Q: How does a small helical protein grip a surface that mixes greasy side chains and small alanines with polar groups that are costly to take out of water? The target is E4 ORFC from Bat mastadenovirus A, and the starting design is a 68-residue minibinder.

Target sequence: MPEPTEDLCPKCLLFSVLLESDFSAKLRSINAAIAQLLADSLSEFLLQWLQTVHVTVSEQGYIEIVVGISWFYLEPTSALRDMIANSISAFVENFALAYCAAKGEQLTDSDLDNISVTCITGLP

Starting binder: MRIRRLRRRLEEVSERQRREMREIVEILQEMKEEGEISGEEIIEFLEEILKEFAKEHAEVLEELFEAQ

Here is the predicted structure of the unmutated complex.
């Protein structure tokens, strides 16, 4: 019996914001604390729904920020998860554009390919 | 139809914000090169813009949650 137990789970949806190592290095050369600055900006963006935020800069050099959102009273659909992820991704792109520009750096299409936002809660 | 409309609205908001951000950044970079503004002032200004952009996204997301 395929019962999706995640439908009955707590109201916390986790999103992973990942900046790959080359792009992470570029941003950290602009500001060494950029991972925390991005996490702070994301926290303000998501304020009314935010439950948790966790920031990691790995030994491989990538930045990962995991945000926990408590917004739904029903099991979120994949459409909802995709739209939230896309909204977060759009915010991250604008954040990166702002910081690159403040230092005279260009945000390239390759840089954008190194940003990914995925919902990591409720996947089978 | 409500979800499709909200998705389109979110896409439209994101596209406009991208366009506006690029225009603002271009102006601020020119001002910085001319010595009229510092990098710190640029960041302070852009942080306020990011807050406004976030509010626009939040309004659509709130409607999306209610549509589910």
């Amino acid at each position: 019996m395929p019962e999706p137990t995640e439908d009955l789970c707590p109201k916390c949806l986790l999103f992973s914001v990942l900046l790959e190592s080359d792009f992470s290095a570029k941003l950290r050369s602009i500001n060494a604390a950029i991972a925390q600055l991005l996490a702070d900006s994301l926290s303000e963006f998501l304020l009314q729904w935010l439950q948790t935020v966790h920031v990691t800069v790995s030994e491989q050099g990538y930045i990962e920020i995991v945000v926990g959102i408590s917004w739904f009273y029903l099991e979120p659909t994949s459409a909802l998860r995709d739209m939230i992820a896309n909204s977060i991704s759009a915010f991250v792109e604008n954040f990166a554009l702002a910081y690159c520009a403040a230092k005279g750096e260009q945000l390239t299409d390759s840089d954008l390919d190194n940003i990914s936002v995925t919902c990591i809660t409720g996947l089978p | 139809m409500r979800i499709r409309r909200l998705r389109r609205r979110l896409e439209e908001v994101s596209e406009r914000q991208r366009r506006e951000m690029r225009e603002i950044v271009e102006i601020l970079q020119e001002m910085k090169e001319e010595g009229e503004i510092s990098g710190e002032e640029i960041i302070e200004f852009l942080e306020e813009i990011l807050k406004e952009f976030a509010k626009e996204h939040a309004e659509v997301l709130e409607e999306l949650f209610e549509a589910q």

A: It has to cover the nonpolar patches while leaving polar groups with water or a partner. This binder lays two helices along the target's helix from Ser78 to Lys103, and its second helix also reaches the target's Phe45, Trp49 and Trp71. All structures and binding changes here are computed predictions, not measurements.

Q: How does the L46P variant bind compared with the starting design, our first incumbent?

A: It is predicted to bind more weakly. Proline still meets the target's Ala98, as leucine does, but binder Ile43 loses the target's Tyr99. Proline lacks a backbone amide hydrogen and probably disturbs the second helix, at a cost that a new salt bridge from binder Arg22 to target Asp109 does not repay.

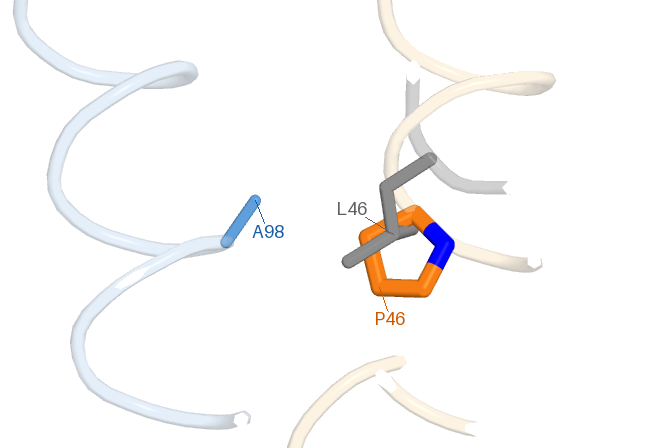
L46P is shown beside target Ala98, with the old side chain gray, the new one orange and the target's residues blue. These views use one predicted model apiece and draw its polar contacts as dashes; a bond that most other predictions lack is treated as absent in the text.

Q: Suppose I introduce G39A. What happens to binding?

A: Predicted binding increases, and this design becomes the incumbent. Both residues only graze the target's Ala102, so contacts do not explain the gain. Alanine may steady the start of the second helix better than flexible glycine.

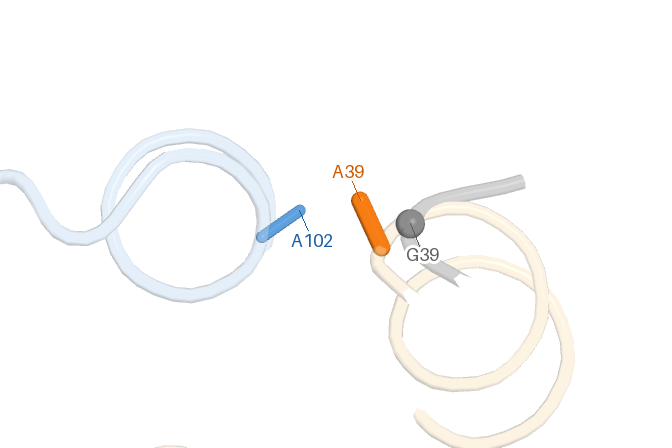
G39A is shown with target Ala102.

Q: If I42V were the only difference from the incumbent, would binding remain the same?

A: No, it is predicted to decrease. Either side chain rests against the target's Ala102 from the second helix. Valine is one carbon smaller and probably fills the space around that alanine less well.

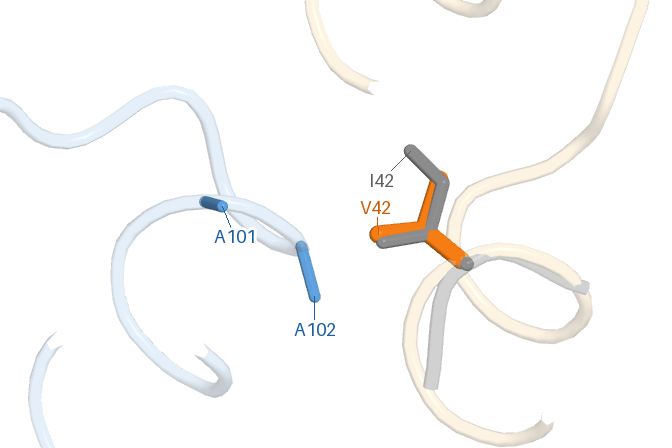
I42V is shown with target Ala101 and Ala102.

Q: Does S14I make the association with the target less stable?

A: No, the modelled association becomes more stable, and the edit is kept. On the first helix, serine hardly reaches the target's Ala90, whereas isoleucine lies against both it and the target's Asn86. Other contacts shift in both directions, but covering this patch is the likely benefit.

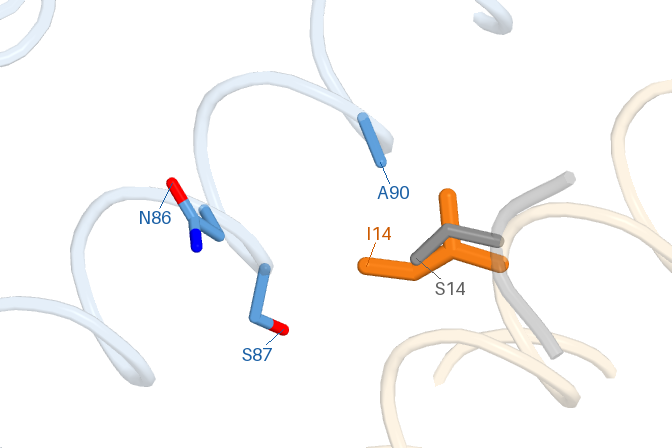
S14I is shown with target Asn86, Ser87 and Ala90.

Q: What happens to affinity when L61R is introduced?

A: Predicted affinity falls sharply. Leu61, on the binder's second helix, nestles against the target's Trp49 and Met83. The arginine design cannot be placed reliably on the target, so its contacts are unknown. The likely problem is burying a charge among nonpolar groups.

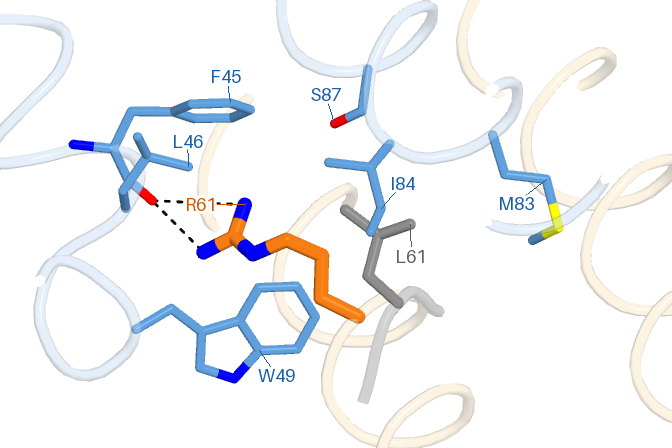
L61R is shown with target residues including Trp49, Met83 and Ile84.

Q: Does A39V retain, exceed or fall short of the incumbent's binding?

A: It falls short in the prediction. Valine reaches the target's Lys103 as well as Ala102, but binder Met21 loses the target's Ala98. Valine branches next to the backbone and suits helices less well than alanine, which may outweigh its added contact.

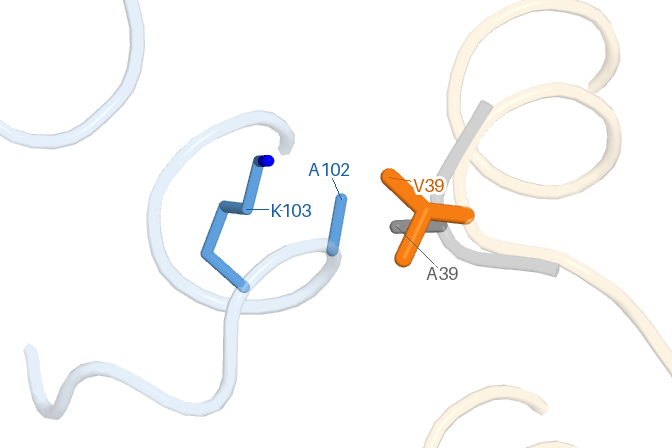
A39V is shown with target Ala102 and Lys103.

Q: How does the V25I variant bind compared with the incumbent?

A: It is predicted to bind about as well, so valine stays. Both residues contact the target's Leu97 and Ala101 from the first helix. The extra carbon finds no new partner, and binder Ala39 eases away from the target's Ala102.

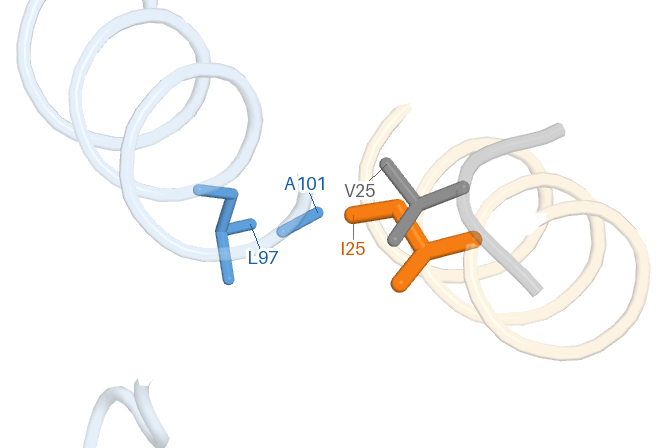
V25I is shown with target Leu97 and Ala101.

Q: Say I introduce I14L. What happens to binding?

A: Predicted binding decreases greatly. Leucine meets the same target residues as isoleucine, Asn86 and Ala90, so the contacts do not explain the loss. The two are isomers, which suggests that the position of the branch matters to the fit.

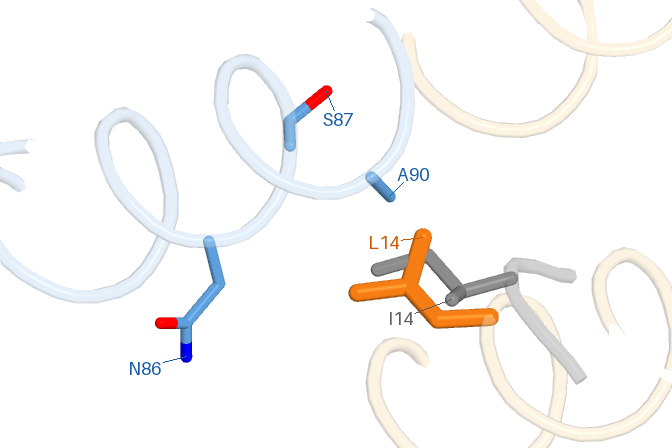
I14L is shown with target Asn86, Ser87 and Ala90.

Q: With R18S as the only difference, would binding remain the same?

A: Yes, it is expected to stay about the same, and the incumbent stands. Arginine on the first helix forms a salt bridge with the target's Glu93, while serine merely brushes the target's Asn94. The bridge seems to add little, perhaps because water competes for both charges.

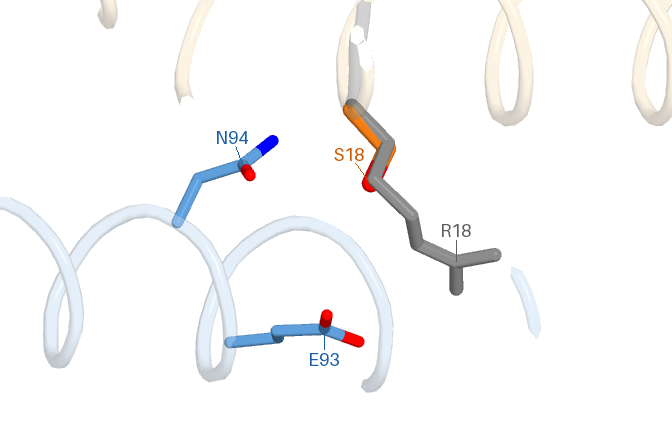
R18S is shown with target Glu93 and Asn94.

Q: Does L61I make the association less stable?

A: No, computed stability is about the same, and leucine stays. Isoleucine keeps the contact with the target's Trp49 but gives up the one with its Met83. Taken with the arginine result, this suggests that nonpolar character matters more here than exact shape.

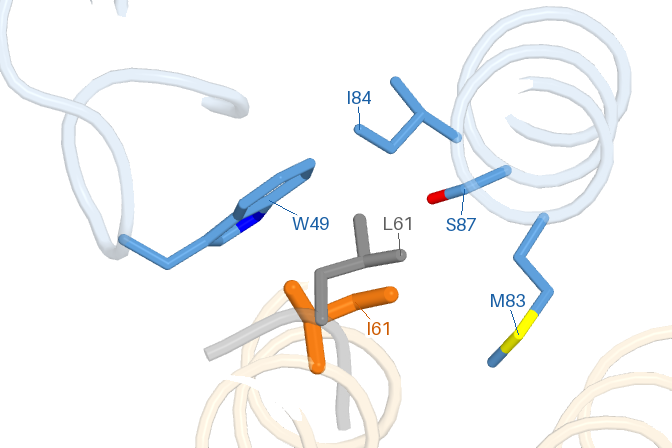
L61I is shown with target Trp49, Met83, Ile84 and Ser87.

Q: What happens to affinity with E62Y?

A: Predicted affinity holds steady, so the edit is not kept. Glutamate at this second-helix position has no lasting target contact in the incumbent, while tyrosine leans on the target's Trp49. The ring may remain too exposed to add much.

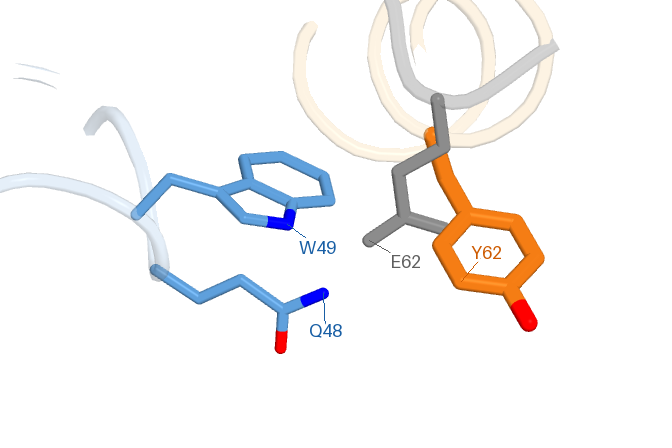
E62Y is shown with target Gln48 and Trp49.

Q: Does I3R retain, exceed or fall short of the incumbent's binding?

A: It is predicted to fall short. Near the start of the first helix, isoleucine skims the target's Ala79, and arginine skims its Thr77 and Met83. Such faint contacts leave the loss unexplained.

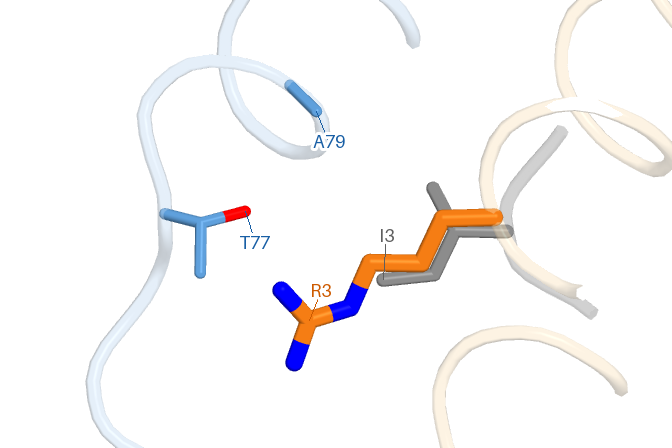
I3R is shown with target Thr77 and Ala79.

Q: How does the L50F variant bind compared with the incumbent?

A: It binds more weakly in the model. Binder Leu50, midway along the second helix, sits against the target's Phe91 and Asn94. Phenylalanine keeps both and adds the target's Phe95, but binder Met21 loses the target's Ala98. The larger ring may crowd its neighbours.

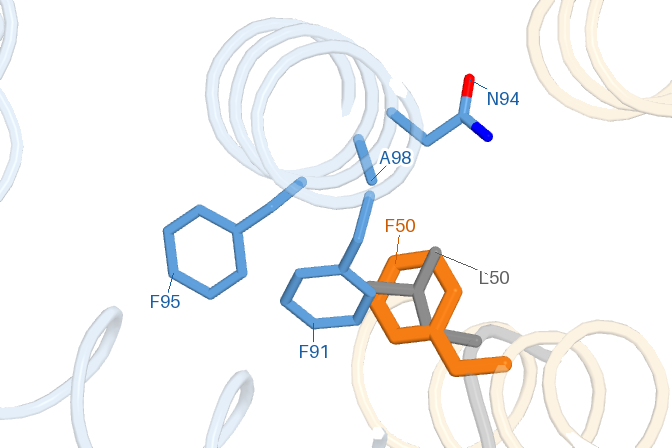
L50F is shown with target Phe91, Asn94, Phe95 and Ala98.

Q: If I introduce L10I, what happens to binding?

A: Predicted binding decreases steeply. Both residues touch the target's Met83 from the first helix, but binder Leu61 loses its contact with that methionine. Branching next to the backbone may upset the packing there, though R18S and L61I lose the same contact at no clear cost, so that loss alone is no explanation.

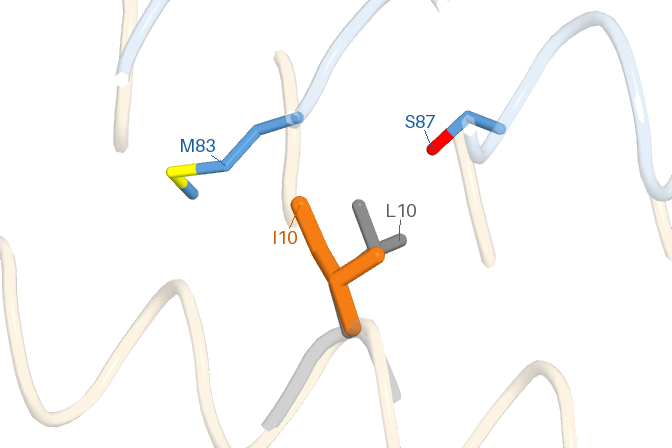
L10I is shown with target Met83 and Ser87.

Q: If L10Q were the only difference, would binding remain the same?

A: No, it is predicted to increase, and this design becomes the incumbent. Glutamine keeps leucine's contact with the target's Met83 and adds hydrogen bonds to that residue's backbone and to the target's Ser87. Its slender stem and amide tip seem to suit this partly polar spot. Binder Phe65 also gains the target's Ile69 and Ile84.

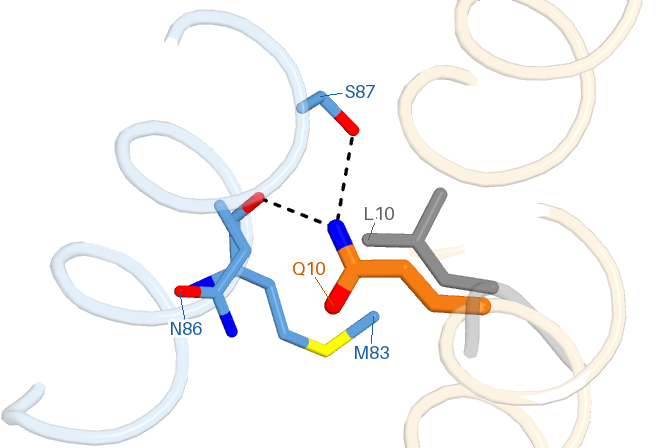
L10Q is shown with target Met83, Asn86 and Ser87.

Q: Does A39E make the association less stable?

A: No, modelled stability is about the same, so alanine stays. Where alanine lightly touches the target's Ala102, glutamate lies against it and forms a salt bridge with the target's Lys103. Alanine and glutamate both suit helices better than glycine or valine, so helix preference may matter more here than contacts.

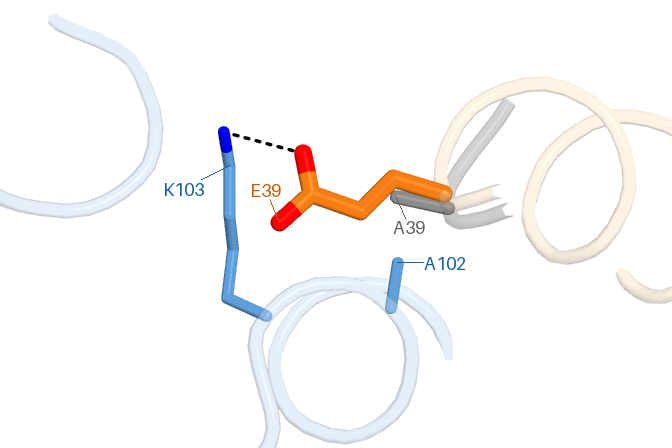
A39E is shown with target Ala102 and Lys103.

Q: What happens to affinity when R7Q is introduced?

A: Computed affinity holds steady, and arginine stays. From the first helix, arginine contacts the target's Ala79 and Met83 and pairs with its Asp82. Glutamine keeps only the methionine contact, so this salt bridge also appears dispensable.

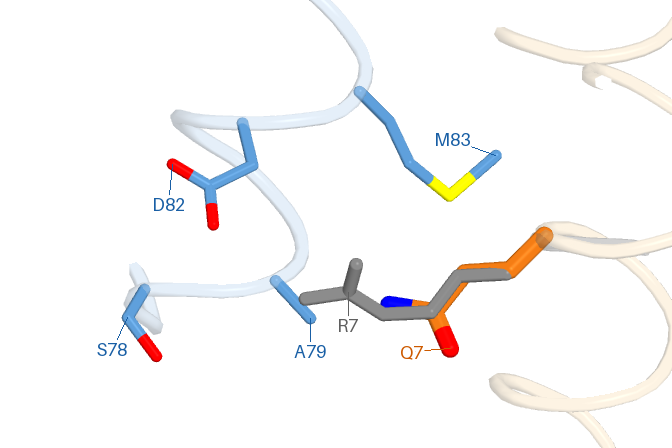
R7Q is shown with target Ser78, Ala79, Asp82 and Met83.

Q: Does Q17M retain, exceed or fall short of the incumbent's binding?

A: It is predicted to fall far short. Both residues only graze the target's Asn94 from the first helix. Nearby, the target's Leu97 loses contact with binder Met21 and gains binder Val25, but these shifts do not clearly explain so large a drop.

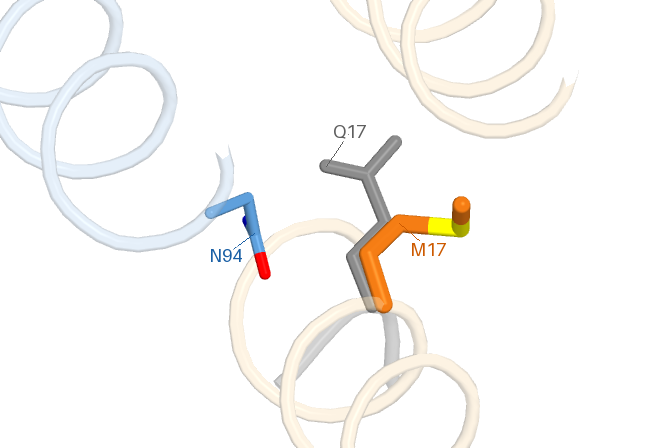
Q17M is shown with target Asn94.

Q: Which design comes out best overall?

A: The one carrying G39A+S14I+L10Q. It is predicted to bind far better than the starting design, and its interface is modelled with confidence.

Final binder: MRIRRLRRRQEEVIERQRREMREIVEILQEMKEEGEISAEEIIEFLEEILKEFAKEHAEVLEELFEAQ

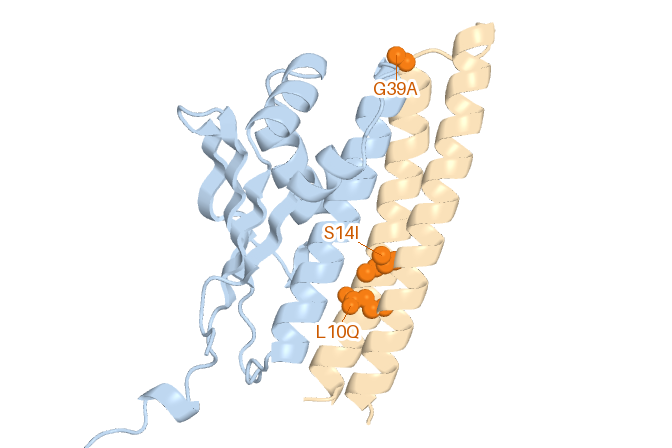
The whole final complex shows the target in pale blue and the binder in pale orange, with side chains that differ from the start as orange spheres.

Q: What does this target want from a binder?

A: The predictions favor a closely fitted nonpolar face with well-placed hydrogen bonds. On the binder's first helix, that means glutamine at position 10, bonding to the target's Met83 backbone and Ser87, and isoleucine at 14, over the target's Asn86 and Ala90. On the second, they favor a helix-friendly residue at 39, isoleucine at 42, leucine at 46 and 50, and leucine or isoleucine at 61.

Binder Phe65 sits in the target's nonpolar cluster around Trp49, Trp71 and Ile84, and binder Glu47 and His57 hydrogen-bond to the target's Tyr99 and Ser87 respectively, though no edit tests these positions. Salt bridges from binder positions 7, 18 and 39 each make little predicted difference, as does extra bulk at 25 or 62.

In the binder, the predictions disfavor proline at 46, valine at 39 or 42, phenylalanine at 50 and arginine at 3. They weigh most heavily against arginine at 61, methionine at 17, isoleucine at 10 and leucine at 14, so even a swap between leucine and isoleucine has to be judged position by position.